A minibinder for a Flavobacterium peptidase domain

The target is a peptidase S24/S26A/S26B/S26C domain-containing protein from Flavobacterium sp. HTF, and the sequence used may be a single domain of it. The site consists mostly of beta strands, with a few adjoining loops. All structures and binding outcomes here come from computation, not experiment.

Target sequence: MQPILRSGDIVVYKKTNNPAFNIIWGEMYLIYVYNDGNEFFLTRFLMKSERESYVRFVSQNPSHQTLEFPVSSIKALALVKASVKINSQF

Starting binder, 88 residues: GFSPNYYGNDPNLVSEEVLRAVLRIADRLVRRFPGGRIQRATETYTDSDGRTYTLTFIVYYDEDGRLVVLADVESKDLEPVVIEIFVN

The two are predicted to dock like this:
């Protein structure tokens, strides 16, 4: 019995060890942020900030403003490695 | 069944068997998702070779309003991966 979950985009990431020290600037990441009791799951380019110990989170979607968070608020980080397409079997 | 085709820099990061298991569990979670809040679930899975996985699922709406399932796939001696599934 097959699930009815829609065949859609699936993206596979590798988790980044020690995010504060291993950001590849300019790359797109899946990011888990925890800041001031709020958690966010974001997909953003990570860029250097003018603010000490902060990171700029730049969206591919121009309607989303650039965010900045302390690097310490990045609880998990994963770099895009692959996409997967699922073929129907019928 | 599903027949996954991988694309990208590192296409064989997760076995077809594990991906199929992830998708089955994700489908169940999506069907039961109450909406509005981040929901978490943890499952264990044992593959046909006897390897065990800890699968941690997070279901939420992203910045663009898409329903997303994240599956954090961990197993002893394997590189940990996260699978992002867009449900729209």
């Amino acid at each position: 019995m097959q699930p009815i979950l829609r065949s859609g985009d699936i993206v596979v990431y590798k988790k980044t060890n020690n995010p504060a020290f291993n950001i590849i600037w300019g790359e797109m990441y899946l990011i888990y942020v925890y800041n001031d009791g709020n958690e966010f799951f974001l997909t953003r380019f990570l860029m250097k900030s003018e603010r000490e110990s902060y990171v700029r989170f730049v969206s591919q979607n121009p309607s989303h403003q650039t965010l900045e968070f302390p690097v310490s608020s990045i609880k998990a980080l994963a770099l895009v490695k692959a996409s997967v397409k699922i073929n129907s079997q019928f | 069944g599903f027949s996954p085709n991988y694309y990208g820099n590192d296409p064989n990061l997760v076995s077809e068997e594990v991906l199929r298991a992830v998708l089955r569990i994700a489908d169940r979670l999506v069907r039961r998702f109450p909406g509005g809040r981040i929901q978490r679930a943890t499952e264990t899975y044992t593959d046909s070779d006897g390897r065990t996985y800890t699968l941690t699922f997070i279901v939420y709406y992203d910045e663009d309003g898409r329903l997303v399932v994240l599956a954090d796939v961990e197993s002893k001696d394997l590189e940990p991966v996260v699978i992002e599934i867009f449900v729209n």

Each variant is made from the running best, which is initially this starting binder.

The first variant changes binder Asp72 to Thr and Glu84 to Arg. Asp72 forms a salt bridge with target Lys15, while Glu84, in strand 5, pairs its backbone with target Val11 and hydrogen-bonds to target Tyr13. The predicted effect is a large reduction in binding relative to the running best. Arg84 adds a hydrogen bond to target Thr43, but target Lys15 loses its salt bridges to both binder positions 72 and 74. Losing that charge pairing may be the cost, though neither replacement is tested alone.

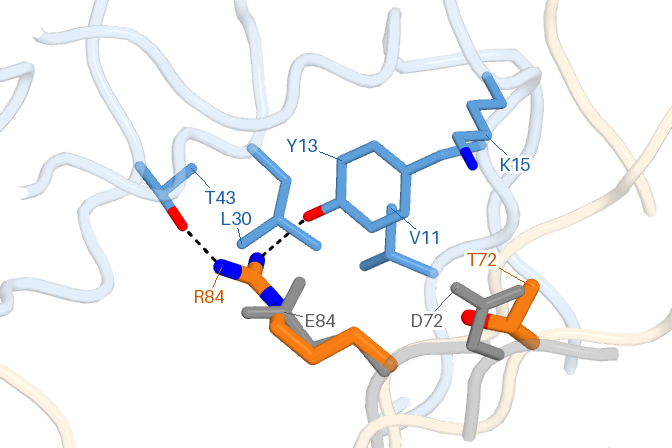
Binder Glu84 to Arg and Asp72 to Thr, with old side chains gray, new ones orange, and target Val11, Tyr13, Lys15, Leu30 and Thr43 blue. Throughout, dashed lines are the polar contacts of just the one model drawn; some don't hold up in repeat predictions, and the text doesn't count them.

Next, binder Arg31 goes to Gln and Leu70 to Phe. Arg31, in helix 1, rests on target Ile4, and Leu70, in strand 4, lies against target Leu30 and Phe41. This variant is expected to bind far worse. It cannot be placed reliably on the target, so there are no new contacts to interpret. Crowding by the larger ring is one possible cause.

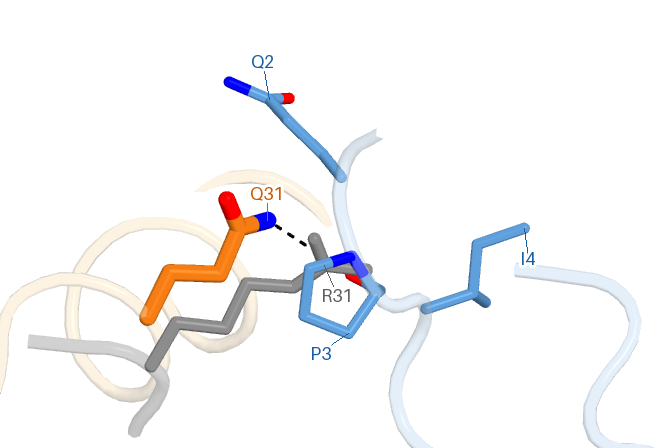
Binder Arg31 to Gln, with target Gln2, Pro3 and Ile4.

Binder Pro4 to Lys alters a strand 1 residue that only grazes target Val84, Lys85 and Ile86. The prediction places it about level with the running best. Lys4 settles against target Val84, and nearby backbone hydrogen bonds change partners, so gains and losses may cancel.

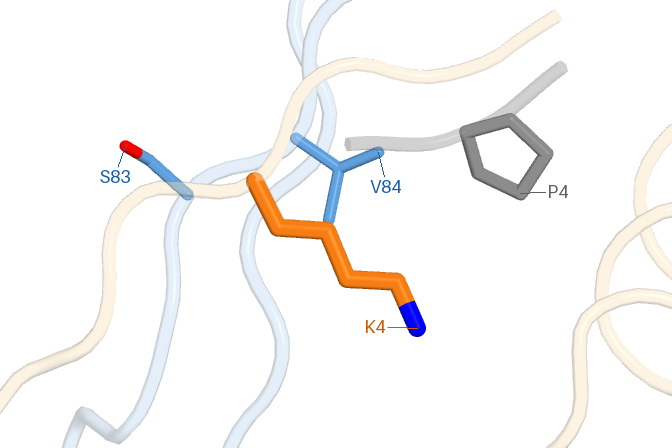
Binder Pro4 to Lys, with the old binder laid onto the new pose beside target Ser83 and Val84.

Two binder loops change together with Phe2 to Val and Glu63 to Leu. Phe2 touches target Ile86, while Glu63 lies against target Leu42 and His64 and forms a salt bridge with target Arg44. If you make these replacements, predicted binding goes down. Val2 still reaches Ile86, but Leu63 only brushes Leu42, and binder Asp64 loses its hydrogen bonds to target Asn61 and His64. The loosened acidic loop seems the likelier cause.

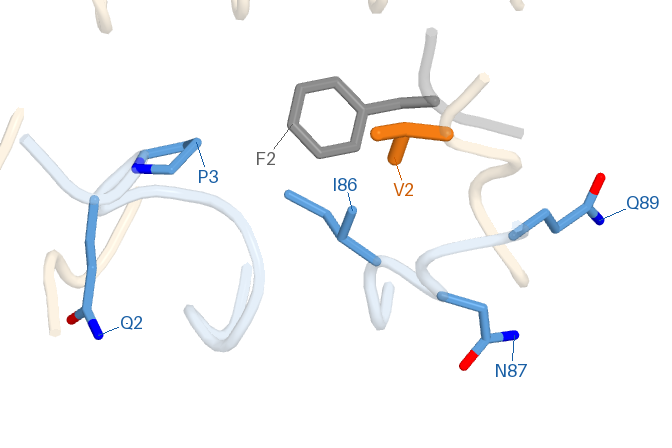
Binder Phe2 to Val, with target Ile86, Asn87 and Gln89.

Binder Phe2 to Leu and Glu63 to Asp revisit the contact with target Ile86 and the salt bridge to target Arg44. Against the running best, the computed result is weaker. Leu2 keeps its contact, whereas Asp63 hardly reaches target Leu42, Arg44 or His64. Aspartate has glutamate's charge but is one carbon shorter, which suggests that reach matters, although the missing ring at position 2 could contribute.

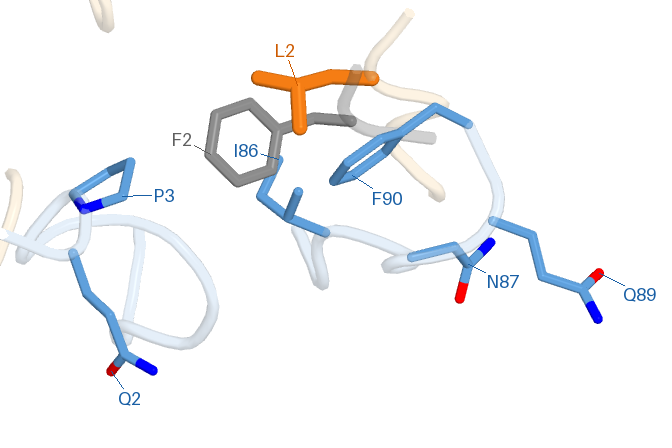
Binder Phe2 to Leu, with target Ile86, Asn87, Gln89 and Phe90.

Binder Leu13 to Ile reshapes a loop residue nestled against target Val12, Lys14 and Lys81. The expectation is that binding is roughly unchanged. Ile13 touches the same residues, so this spot appears to accept either branching pattern.

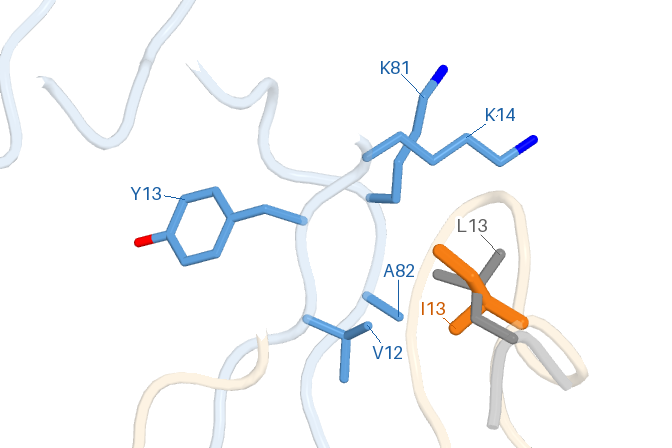
Binder Leu13 to Ile, with target Val12, Lys14 and Lys81.

Binder Tyr60 to Phe removes the hydroxyl from a strand 3 ring that leans on target Phe41. What this does to predicted binding is essentially nothing. Phe60 keeps the contact, suggesting that the hydroxyl adds little.

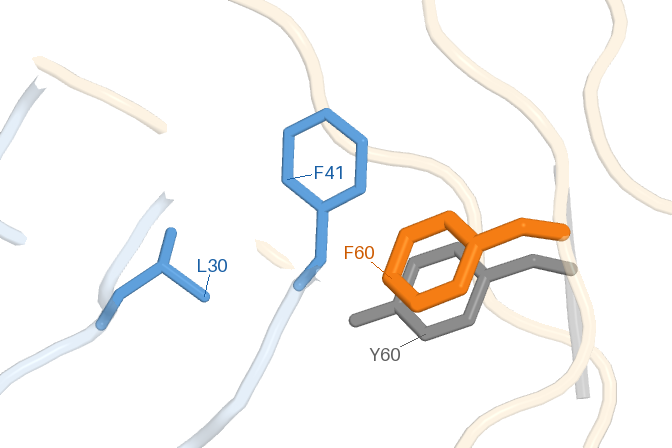
Binder Tyr60 to Phe, with target Leu30 and Phe41.

The next variant takes binder Asp27 to Leu and Glu84 to Tyr. Asp27, in helix 1, hydrogen-bonds to the backbone of target Leu5, and Glu84 to target Tyr13. The variant binds far worse, by prediction. Leu27 now touches target Phe90, and Tyr84 lies against target Tyr13 and Leu30, but both of those hydrogen bonds are gone. The new nonpolar contacts apparently fail to compensate, with the share of each replacement unknown.

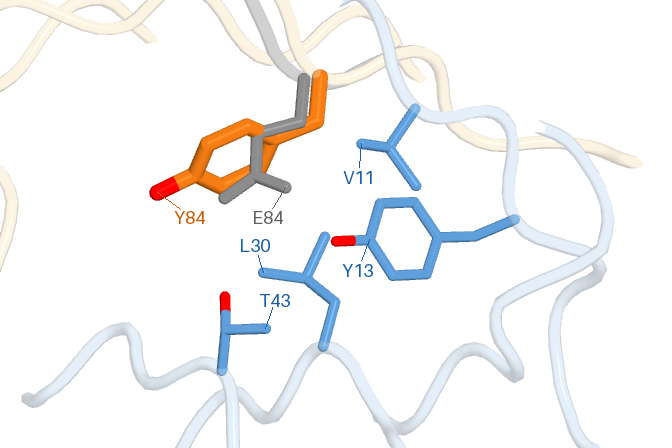
Binder Glu84 to Tyr, with target Val11, Tyr13, Leu30 and Thr43.

Binder Asp10 to Thr comes with Leu23 to Met. Asp10, in a loop, forms a salt bridge with target Lys14, and Leu23, in helix 1, touches target Ile10. The computation puts this pair about even with the running best. Thr10 gives up the salt bridge, while Met23 shifts to target Leu5, Ile86 and Phe90. The flexible methionine's new packing may offset the loss, or neither change may matter much.

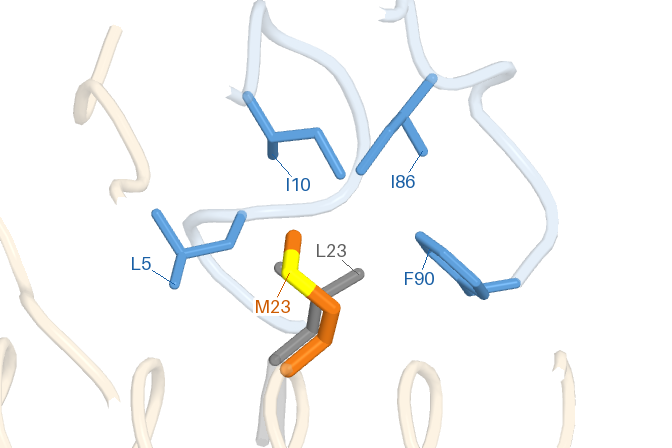
Binder Leu23 to Met, with target Leu5, Ile10, Ile86 and Phe90.

Binder Ile38 to Tyr enlarges a loop residue that sits against target Glu39 and Phe41. With this replacement, modelled binding goes down. Tyr38 hydrogen-bonds to Glu39 but leaves Phe41, and the binder's first strand shifts its backbone pairing. A compact hydrophobic contact with the ring may be worth more than the added polar bond.

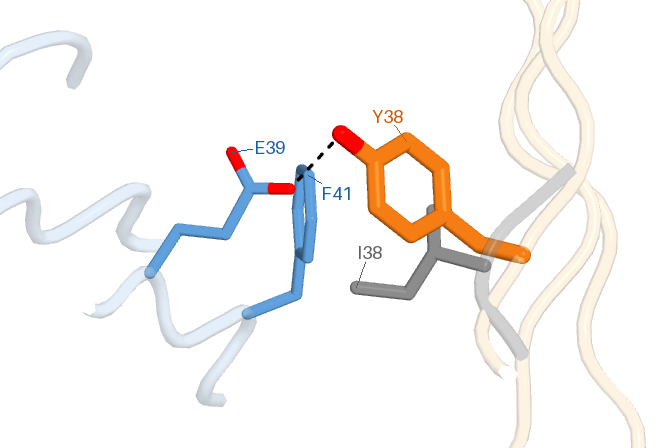
Binder Ile38 to Tyr, with target Glu39 and Phe41.

Binder Tyr7 to His and Pro80 to Ala involve residues whose backbones pair with target Ser83 and Lys15, respectively. Tyr7 also lies along target Lys85, and Pro80 against Lys15. Compared with the running best, predicted binding is about equivalent. Of these contacts only the packing on Lys85 disappears, which fits positions that contribute mainly through their backbones.

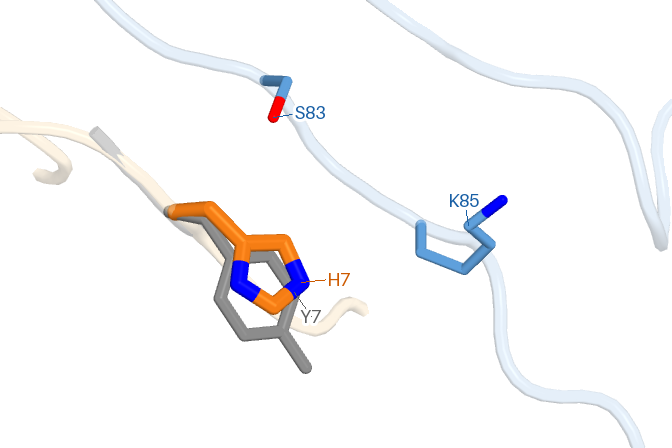
Binder Tyr7 to His, with target Ser83 and Lys85.

Binder Arg20 to Gln removes a charge from helix 1, at a position with no lasting target contact. The replacement is expected to weaken binding. Gln20 makes no lasting contact either, and binder Ser3 loses its backbone bond to target Asn87. That bond also vanishes in variants that come out level, so the contacts do not explain this result.

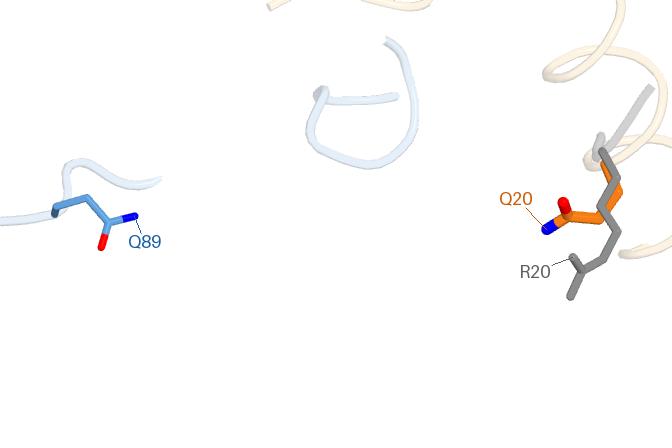
Binder Arg20 to Gln, with target Gln89.

Binder Tyr60 to Arg exchanges the ring beside target Phe41 for a long, charged side chain. The computed effect on binding is essentially nothing. Arg60 still lies against Phe41, although backbone pairing around the binder's first strand rearranges. Tyr, Phe and Arg all offer a flat surface, which may be enough here.

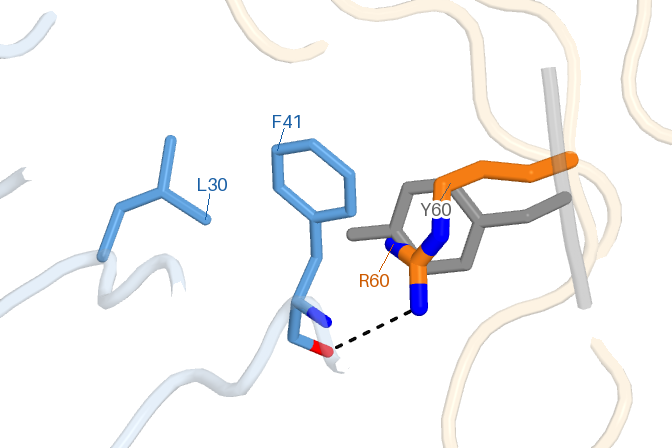
Binder Tyr60 to Arg, with target Leu30 and Phe41.

Binder Glu84 to Gln neutralizes the residue that pairs with target Val11 and hydrogen-bonds to target Tyr13. This variant is predicted to bind better, and it replaces the starting binder as the running best. Gln84 keeps those contacts and adds a hydrogen bond to target Thr43, plausibly because an amide can donate as well as accept. Arg84 also reaches Thr43, in a variant that fares far worse but changes Asp72 too. The benefit may therefore lie in adding this bond without extra bulk or losses elsewhere.

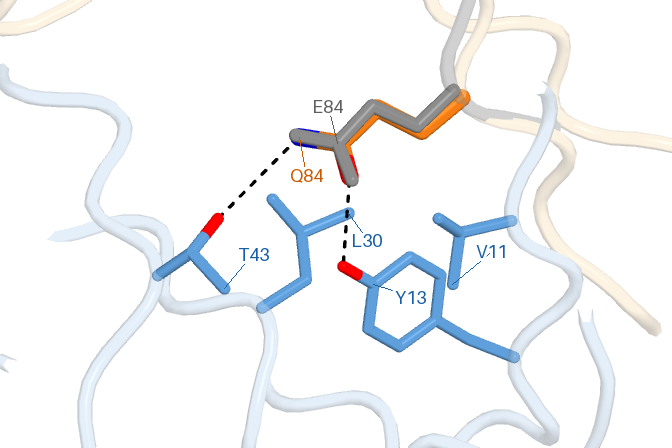
Binder Glu84 to Gln, with target Val11, Tyr13, Leu30 and Thr43.

With Gln84 carried forward, binder Asn5 to Gln lengthens a strand 1 residue whose backbone pairs with target Lys85. The prediction sets it roughly level with the running best, and it is not kept. Gln5 adds a hydrogen bond to target Asn87, which may do little more than replace a bond to water.

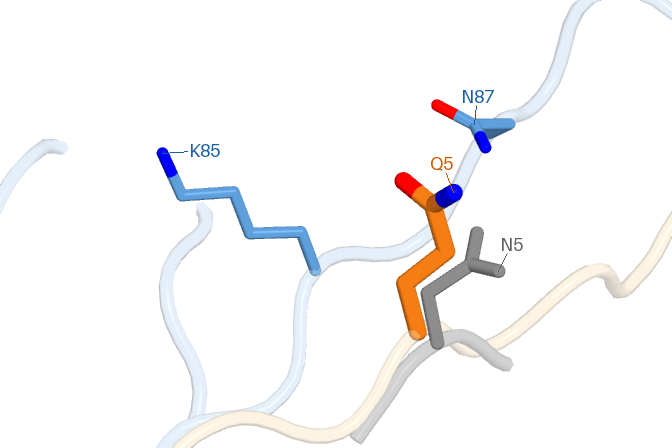
Binder Asn5 to Gln, with target Lys85 and Asn87.

Binder Val14 to Leu enlarges a loop residue that just brushes target Val12. If you make this replacement, computed binding falls. Leu14 finds no stable contact, binder Asp10 loses its backbone bond and packing with target Lys81, and binder Asp72 no longer lies against target Lys15. The extra bulk may displace the loop.

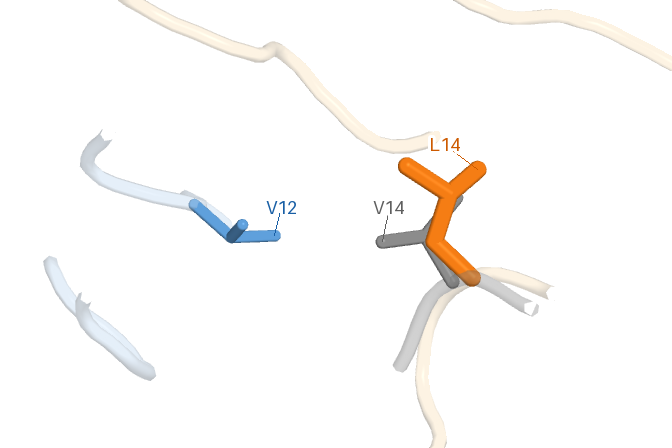
Binder Val14 to Leu, with target Val12.

Binder Gly1 to Ala is paired with Glu63 to Gly. Gly1 skims target Ser88 and Gln89, while Glu63 engages target Leu42, Arg44 and His64. Set against the running best, the pair is predicted to be weaker. Ala1 remains peripheral, and Gly63, lacking a side chain, loses its hold on the target. Every variant that replaces Glu63 fares worse, which points to this residue, though none changes it alone.

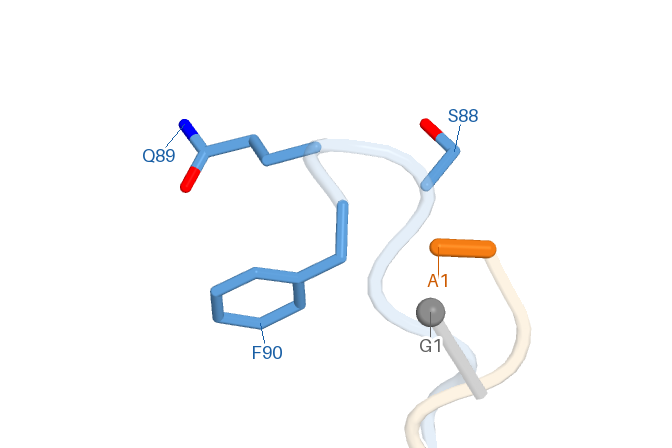
Binder Gly1 to Ala, with target Ser88, Gln89 and Phe90.

Binder Glu16 to Asp comes with Leu70 to Ile. Glu16, in helix 1, has no persistent target contact, and Leu70 rests on target Leu30 and Phe41. The expectation is that the pair strengthens binding, and both replacements join the running best. Asp16 likewise makes no persistent contact, Ile70 keeps the same partners, and binder Val82 leaves target Leu30. Beta-branched isoleucine may suit strand 4, but the contacts do not explain the gain, and neither replacement can take sole credit.

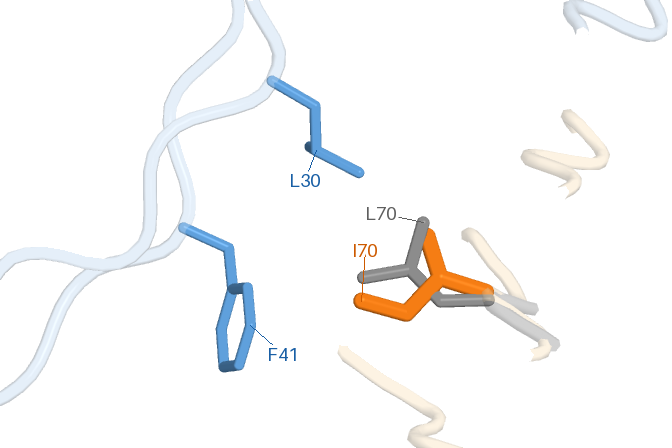
Binder Leu70 to Ile, with target Leu30 and Phe41.

The overall best design carries Glu16 to Asp, Leu70 to Ile and Glu84 to Gln. It is predicted to bind far better than the starting binder, and its interface is modelled with confidence.

Final sequence: GFSPNYYGNDPNLVSDEVLRAVLRIADRLVRRFPGGRIQRATETYTDSDGRTYTLTFIVYYDEDGRLVVIADVESKDLEPVVIQIFVN

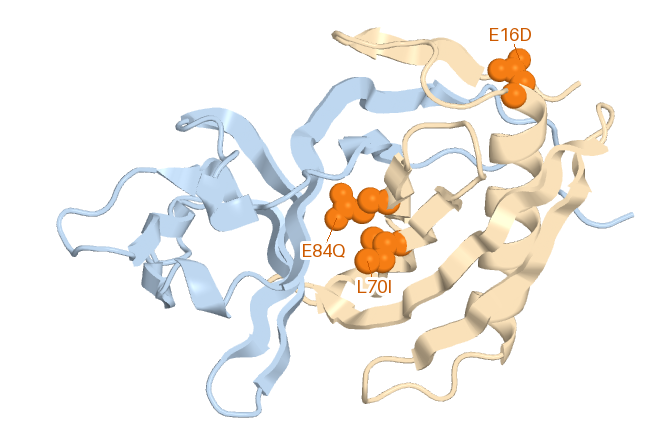
The whole final complex, with the target pale blue, the binder pale orange, and side chains that differ from the start as orange spheres.

The predictions favor a binder that pairs backbones with two stretches of this target. Binder residues 5, 7, 9 and 10 run along target Lys85, Ser83 and Lys81, while binder residues 80, 82, 84 and 86 follow target Lys15, Tyr13, Val11 and Asp9. At binder position 84, the favored side chain is a neutral amide that reaches target Tyr13 and Thr43.

Around target Phe41, the predictions favor compact hydrophobic side chains, with Ile at binder positions 38, 58 and 70, while position 60 accepts Tyr, Phe or Arg. Binder position 13 takes Leu or Ile against target Val12. The favored design also keeps acids facing the target's positive charges, notably binder Asp72 and Glu74 at target Lys15 and the full length of binder Glu63 at target Arg44.

The binder replacements to avoid, on these predictions, are Ile38 to Tyr, Val14 to Leu and Arg20 to Gln. Paired replacements also caution, less directly, against giving up the binder's Glu63, Asp72 or Asp27, and against aromatic rings at its positions 70 and 84.